The target is a nuclear transport factor 2 family protein from an Acidimicrobiia bacterium.

Target sequence: MTDYSSQEANLDEFVDFFNARDLEAVRELLDAEVSAPFFGGNEAETVMQGIGELILAYPGIVVTRGELGDEPVVVAWIPGQQRVYRRMGYFRFTFIDDGENGDDPGAVDGELKIEHIDYSDEIDDGSLLVEEPDPADMAEWESWQEWDEGADD

Starting nanobody, numbered sequentially like the target: QVKLEESGGGLVQAGGSLRLSCAASERTSSGYVTAWFRQAPGAEREFVAVIAGFIGKAYYADSVKGRFTISRDNAKVTVYLQMNNLKREDTAVYFCAVIVLDYSSKRVKISTYWGQGTQVTVSS

Here is the predicted structure of the unmutated complex.
């Protein structure tokens, strides 16, 4: 049995919830003491503040699954010129089994929580495999931009 | 709720500089960004720059990269836009916006608070 199947399932949910902007569900994937230097946080609430700010800074941001070697990762994409997604970078994840105090190293079928998130924006020609984002997600994002309408709310 | 006051606009010669300020009436504890937009006569409002409130990162429209810098004070209640090497096409009303994300519901709720706008006119 591979240790990655539970991690891949967690990251599949992360991708689905992030792209749906269901951030409460994203929060539930995090360990309470998650750390993420890119988001400037060392607990779930501050990491979620950073995720929210990333979405606000890049309103069209979407994520997809990727693999760095055999390691499952999440790849972030932002809208570029001419409505083409541009890869922002990728996130690597470390997990802990939430069903224990983090001390049960053999529990592969326990509920996994994200304990640490690292970010890299280095371009790697051969070791990072990515799923490409769906162009339809960009169109939905553009309809979300309330400040183009400005006045009424 | 959040009230914004822009200042620092005016008339400047091409190649000159201006510094805009955006003062917020209060901080928010939610995730937020502060952004500058601009609108020239007869045009749609366009994004200029944004700074993330908590993580502190800044992002710029391609048309202003290298010339404009967004920053904030230590108290995080005032955000600045330093505009250097101004060009005639930078002439516009500049609007400050604070954009707040609330994720306590199943769909995120975005609230945008706008300033009144400050005129920047670049003469050739």
């Amino acid at each position: 049995m591979t240790d990655y199947s539970s991690q891949e399932a967690n990251l599949d949910e992360f991708v689905d919830f992030f792209n749906a902007r269901d951030l409460e569900a994203v929060r539930e994937l995090l360990d309470a003491e998650v750390s993420a230097p890119f988001f400037g946080g060392n607990e779930a609430e501050t990491v979620m503040q950073g995720i929210g700010e990333l979405i606000l800074a890049y309103p069209g941001i979407v994520v997809t699954r990727g693999e760095l070697g055999d390691e499952p990762v999440v790849v972030a994409w932002i809208p570029g010129q001419q409505r083409v997604y541009r890869r922002m970078g990728y996130f690597r994840f470390t997990f802990i089994d939430d069903g224990e105090n983090g001390d049960d190293p053999g529990a592969v079928d326990g509920e996994l929580k994200i304990e640490h998130i690292d970010y890299s924006d280095e371009i790697d020609d051969g070791s990072l495999l990515v799923e490409e984002p769906d162009p339809a997600d960009m169109a939905e994002w553009e309809s979300w931009q309330e400040w183009d309408e400005g006045a009424d709310d | 709720q959040v009230k914004l006051e822009e200042s620092g606009g005016g008339l400047v010669q091409a190649g000159g500089s201006l510094r805009l300020s955006c003062a917020a009436s209060e901080r928010t504890s939610s995730g937020y960004v502060t952004a500058w937009f601009r609108q020239a006569p007869g045009a749609e409002r366009e994004f200029v720059a944004v700074i993330a409130g908590f993580i502190g990162k800044a992002y710029y429209a391609d048309s202003v990269k290298g010339r404009f810098t967004i920053s904030r004070d230590n108290a995080k209640v005032t955000v600045y836009l330093q505009m250097n090497n101004l060009k005639r096409e930078d002439t516009a009303v500049y609007f400050c916006a604070v954009i707040v994300l609330d994720y306590s519901s199943k769909r995120v709720k975005i609230s945008t608070y706008w300033g009144q706008g400050t005129q920047v006119t670049v003469s050739s």

Nothing here is measured in a lab: every structure and every outcome is a computed prediction.

## Variant 1: position 54

We begin in the binder's CDR2 with F54->L, and predicted affinity stands above that of the starting design, our first baseline. The phenylalanine rests against target T46. The leucine lies against target Q49 and E53 instead, keeping the backbone hydrogen bond to E53. A smaller, flexible hydrophobic side chain may simply fit this helix better than a ring. We carry it forward.

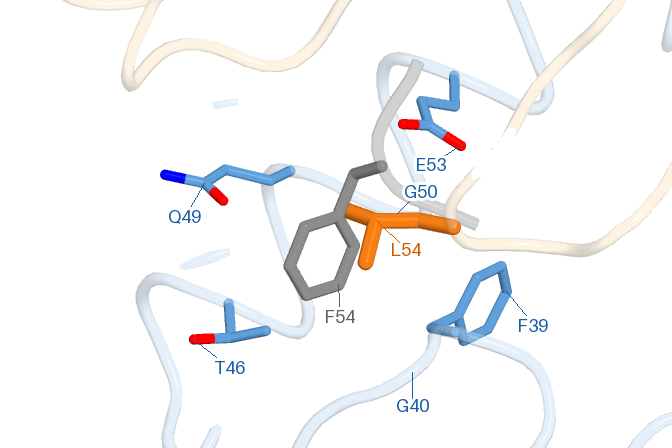
Here is F54->L, with the old side chain gray, the new one orange, and target residues, including T46, Q49 and E53, blue. Dashes in these pictures mark polar contacts in a single prediction; the discussion ignores those that don't recur across predictions.

## Variant 2: positions 29, 101 and 110

With S29->H in CDR1 and L101->F and I110->R in CDR3, predicted binding is far weaker than for the baseline. Beforehand, binder L101 nestles among target L23, G52, I55 and L56, and binder I110 also covers L56. A ring might crowd that greasy patch, and a charge might suit it poorly. But this variant cannot be reliably placed on the target, so we cannot single out a cause.

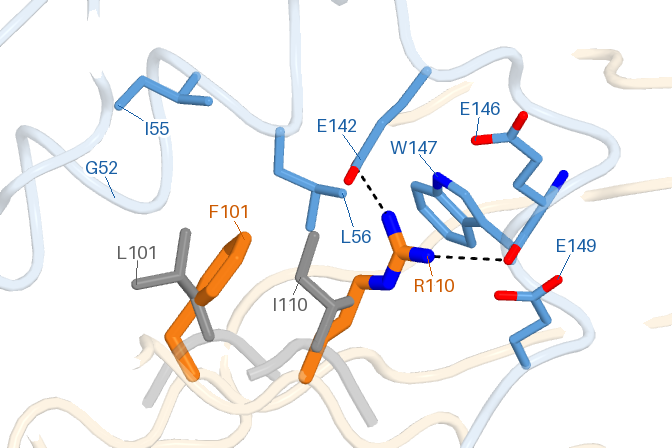
I110->R and L101->F are shown with target G52, I55, L56 and W147.

## Variant 3: positions 103, 107 and 110

It seems that Y103->W, R107->K and I110->V, all in CDR3, are together inconsequential for predicted binding. Tryptophan covers target L23, E24, R27 and M48 as tyrosine does, though without the hydrogen bond to target E45. Binder residue 110 trades target L56 for W147, binder V108 leaves target L23, and binder residue 107 hardly participates either way. Keeping a large ring may cushion these changes. The baseline stays.

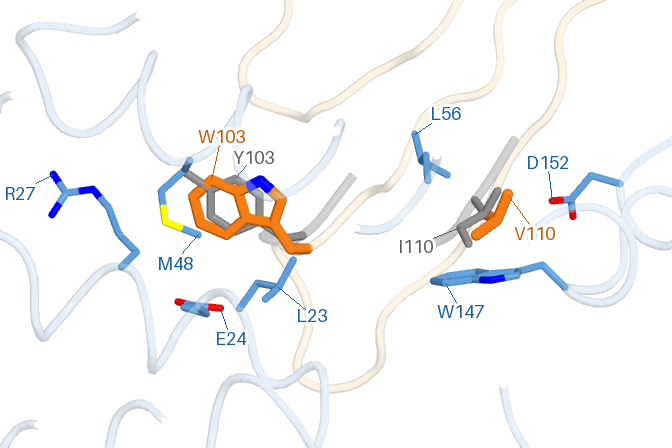
Y103->W and I110->V appear with target L23, E24, M48, L56 and W147.

## Variant 4: positions 33, 54 and 109

Predicted affinity after V33->I, L54->V and K109->R, one in each CDR, stands far below the baseline's. In the baseline, binder V33 and L54 both press on the helix around target E53, while binder K109 only grazes the target's tail. Extra bulk at 33 or branching near the backbone at 54 could spoil that fit, though we have no trustworthy complex to check.

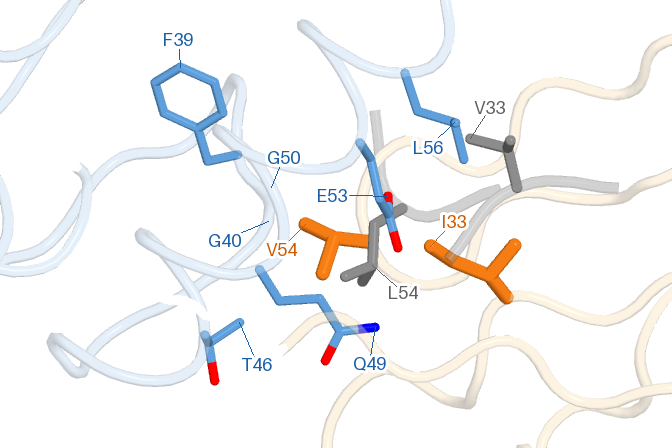
L54->V and V33->I are drawn with target Q49, G50, E53 and L56.

## Variant 5: positions 29, 32 and 111

With S29->N and Y32->F in CDR1 and S111->R in CDR3, modelled binding is weaker than for the baseline. Locally, little changes: binder residue 29 keeps its backbone hydrogen bond to target Q49, 32 remains marginal, and 111 has no lasting partner. Elsewhere, binder Y103 loses its hold on target E24, E45 and M48, so the cost may be indirect.

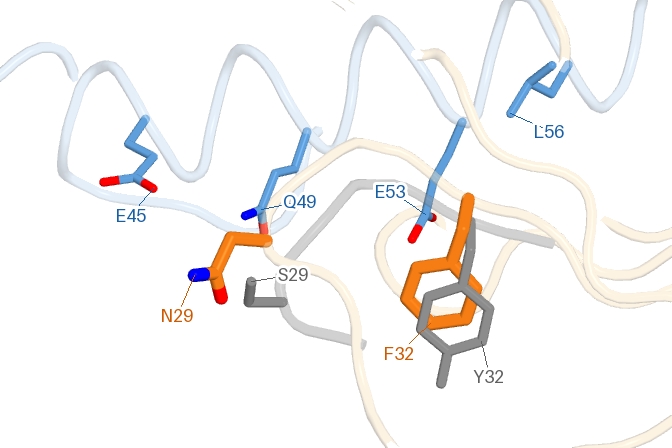
We see Y32->F and S29->N with target E45, Q49, E53 and L56.

## Variant 6: position 29

S29->E alone appears to make no real difference to predicted binding. This CDR1 residue's backbone hydrogen bond to target Q49 fades to a light touch, and binder V50 parts from target W144. Apparently neither contact is essential here. We keep the serine.

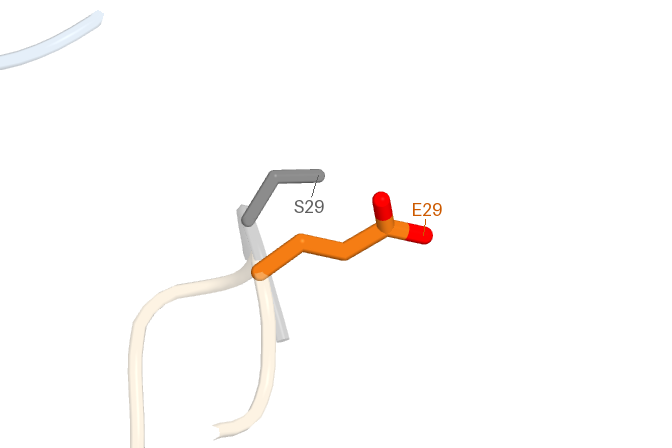
This is S29->E, with no target residue close enough to draw.

## Variant 7: positions 101, 103 and 112

After L101->F, Y103->H and T112->S in CDR3, computed affinity stands below the baseline's. Phenylalanine keeps most of leucine's partners but loses target I55. Histidine only brushes the patch that tyrosine covers, and binder residue 112 stays out of steady contact. The whole binder also shifts. The smaller, more polar ring at 103 is a plausible cause, but it is not isolated.

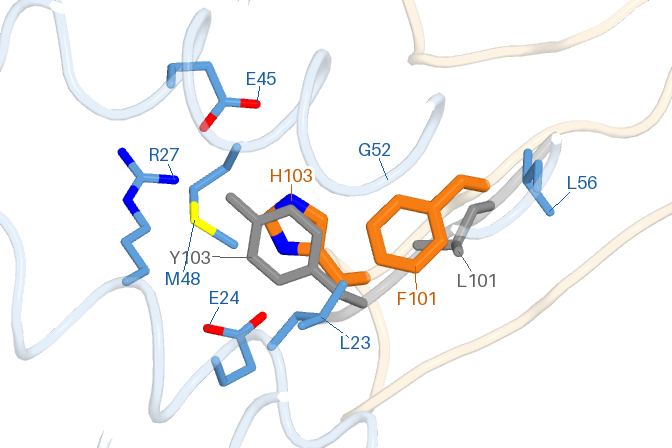
Y103->H and L101->F are shown with target L23, E24, M48, G52 and L56.

## Variant 8: position 32

With Y32->D in CDR1, binding is expected to be weaker than for the baseline. Tyrosine only skims target E53 and L56, and aspartate skims just E53. Farther away, binder Y103 loses target E24 and E45, and binder V108 loses target R21, although binder D62 gains packing against target Q81. Perhaps an acid here is repelled by target E53, or perhaps tyrosine helps organize the loops.

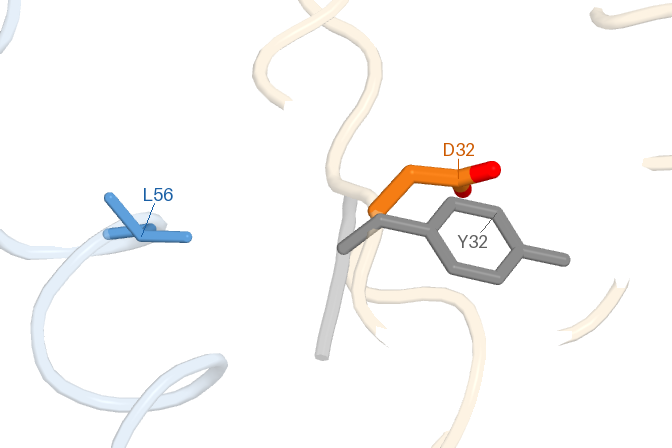
Y32->D appears beside target L56.

## Variant 9: position 35

It seems that A35->F, at the end of CDR1, is highly unfavorable to predicted binding. The alanine has no lasting contact with the target, and the variant yields no dependable complex, so contacts do not explain this. One guess is that the nanobody has no room there for a ring.

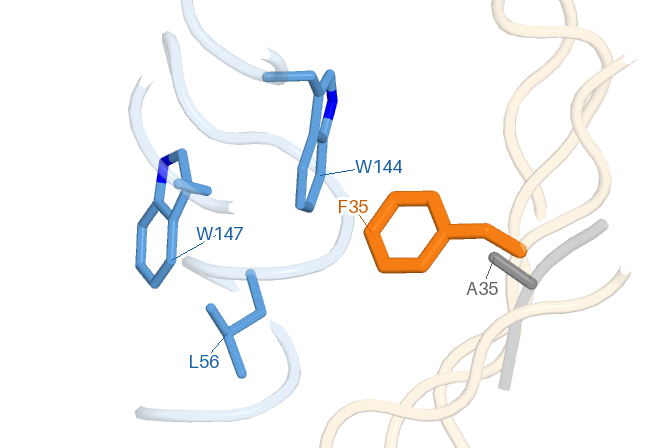
A35->F is drawn with target L56, W144 and W147.

## Variant 10: positions 30, 103 and 109

Predicted affinity after S30->A in CDR1 and Y103->T and K109->R in CDR3 falls below the baseline's. Threonine gives up all of tyrosine's contacts, with target L23, E24, R27, E45 and M48, and binder V108 leaves target R21. The other mutated positions are peripheral to begin with. Alongside the tryptophan and histidine variants, this suggests that position 103 needs a large ring to reach its patch.

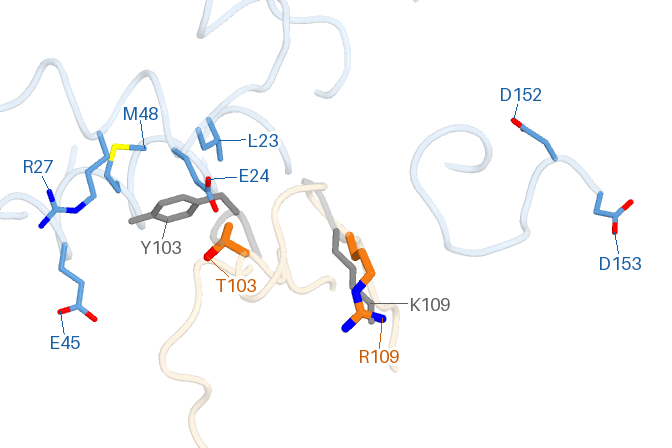
We see Y103->T and K109->R with target L23, E24, M48 and D153.

## Variant 11: positions 56, 57 and 106

With G56->Q and K57->R in CDR2 and K106->G in CDR3, predicted binding is far stronger than for the baseline. Arginine keeps lysine's contact with target F38 and also reaches target Y119, lying against it and forming a hydrogen bond. Its flat, hydrogen-donating tip suits such aromatic neighbors.

Binder Q56 finds no steady partner, and G106 just grazes target E24. Meanwhile, binder L54 gains target G50, and binder I55 packs against target E53. Arginine offers the most visible explanation, but the mutations share the credit, and all three enter the baseline.

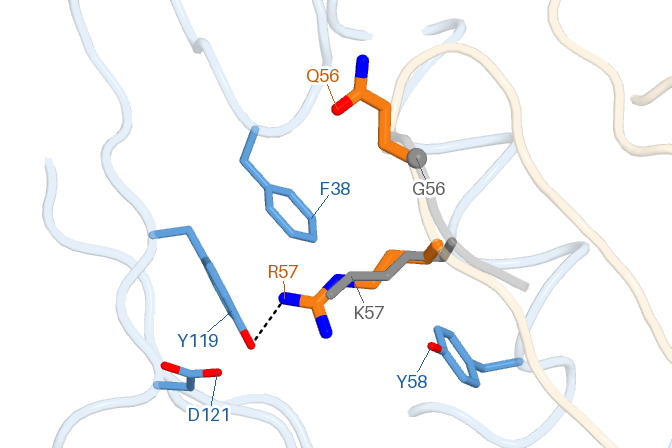
K57->R and G56->Q are shown with target F38, Y58, Y119 and D121.

## Variant 12: positions 52, 103 and 112

Placed in this new baseline, A52->L in CDR2 with Y103->K and T112->E in CDR3 looks strongly unfavorable to modelled binding. Binder A52 sits directly against target E53, where leucine may not fit. Lysine removes the ring covering target L23 and M48, and glutamate adds negative charge near the target's acidic tail. No reliable bound arrangement emerges, so all three remain suspects.

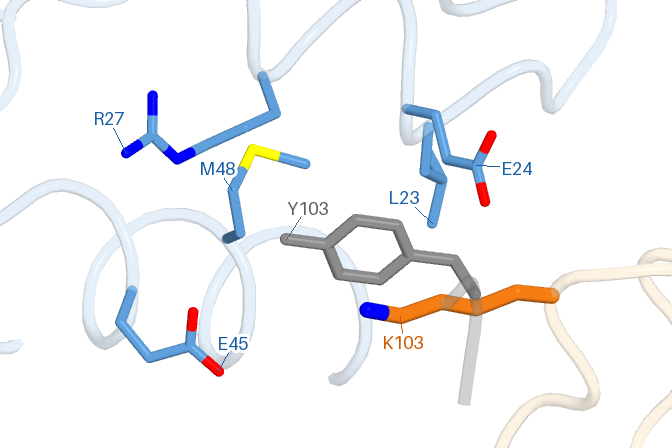
Y103->K appears with target L23, E24, R27, E45 and M48.

## Variant 13: positions 31, 53 and 105

Computed affinity after G31->A, G53->E and S105->G, one in each CDR, stands above the baseline's. Where glycine 31 hardly reaches the helix, alanine settles against target Q49 and G52, perhaps filling a small gap with its methyl group. Binder L54 also picks up target T46, and binder L101 regains target L23.

The binder's new E53 keeps a backbone hydrogen bond to the target's E53 but brings like charges together, so the gain may come despite it. Binder residue 105 still only brushes target E24. We carry all three forward.

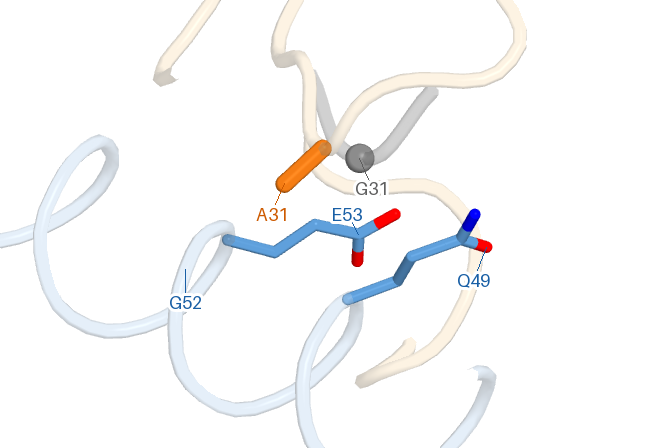
G31->A is drawn with target Q49, G52 and E53.

## Variant 14: positions 58, 102 and 109

With A58->T in CDR2 and D102->E and K109->D in CDR3, predicted binding is about the same as for the baseline. None of the new side chains holds on to the target. Other changes may offset one another: binder G105 gains a backbone hydrogen bond to target E24, binder L54 reaches target G40, and the two E53 charges separate, but binder L101 loses target L23. We leave these mutations behind.

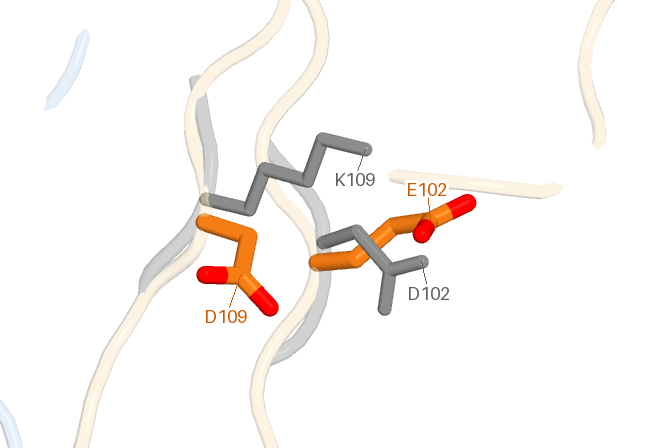
Here are K109->D and D102->E, with no target residue near enough to show.

## Variant 15: position 102

On its own, D102->E seems inconsequential for predicted binding. Neither acid at this CDR3 position engages the target steadily. The hydrogen bond from binder G105 to target E24 appears again, which reminds us that an extra contact need not improve a design. The baseline is unchanged.

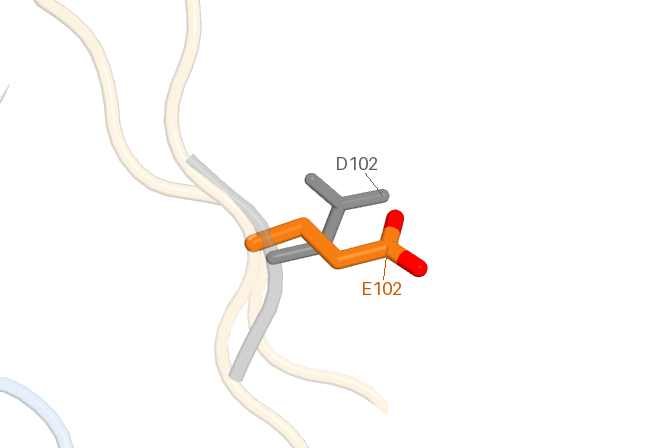
D102->E is shown with no target residue in drawing range.

## Variant 16: positions 102, 109 and 111

Expected affinity after D102->E, K109->D and S111->T stands level with the baseline's. These CDR3 positions lack stable target contacts before and after, which probably explains their tolerance, even of a charge reversal. Binder G105 again bonds to target E24, while binder L101 loses target L23. We do not adopt the mutations.

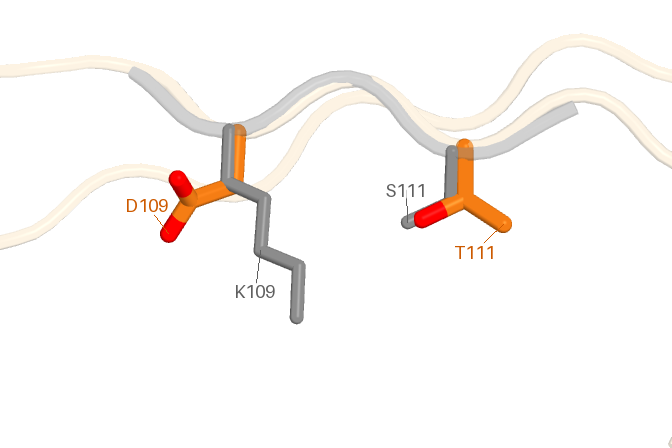
K109->D and S111->T appear with no target residue close enough to include.

## What the target wants

The best design overall is variant 13, predicted to bind far better than the start. It carries G31->A, G53->E, F54->L, G56->Q, K57->R, S105->G and K106->G.

Final sequence: QVKLEESGGGLVQAGGSLRLSCAASERTSSAYVTAWFRQAPGAEREFVAVIAELIQRAYYADSVKGRFTISRDNAKVTVYLQMNNLKREDTAVYFCAVIVLDYSGGRVKISTYWGQGTQVTVSS

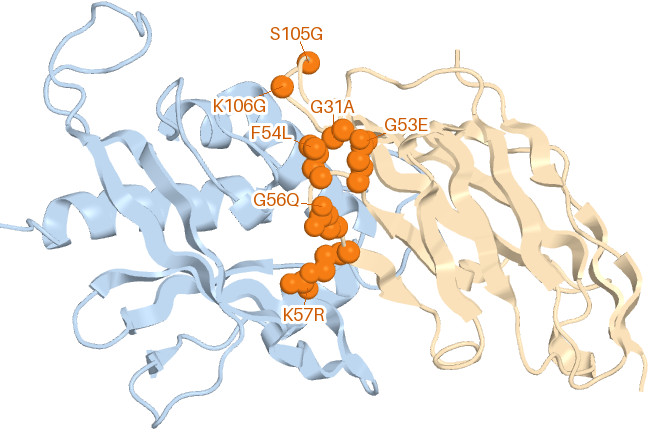
The whole final complex has the target in pale blue, the binder in pale orange, and side chains that differ from the start as orange spheres.

The predictions favor a close, largely aliphatic fit along the target helix from T46 to A57. That means small side chains at binder positions 31, 33 and 52, leucine at 54 and isoleucine at 55, with the CDR2 backbone hydrogen-bonding to target E53. Beside this, the favored design has arginine at 57, reaching target F38 and Y119.

In CDR3, the predictions favor aliphatic residues at 101 and 110 around target L56, and a large aromatic, tyrosine or tryptophan, at 103 over target L23 and M48. Binder F37, F47, V50 and I99 surround target W144, though no variant tests them.

They disfavor a large ring at binder position 35 and aspartate at 32. From combined mutations, and so less certainly, they also warn against more bulk at 33, 52 or 101, valine at 54, a charge at 110, and a smaller or charged residue at 103. The substitutions tried at 102, 109 and 111, which make little or no contact with the target, bring no predicted gain.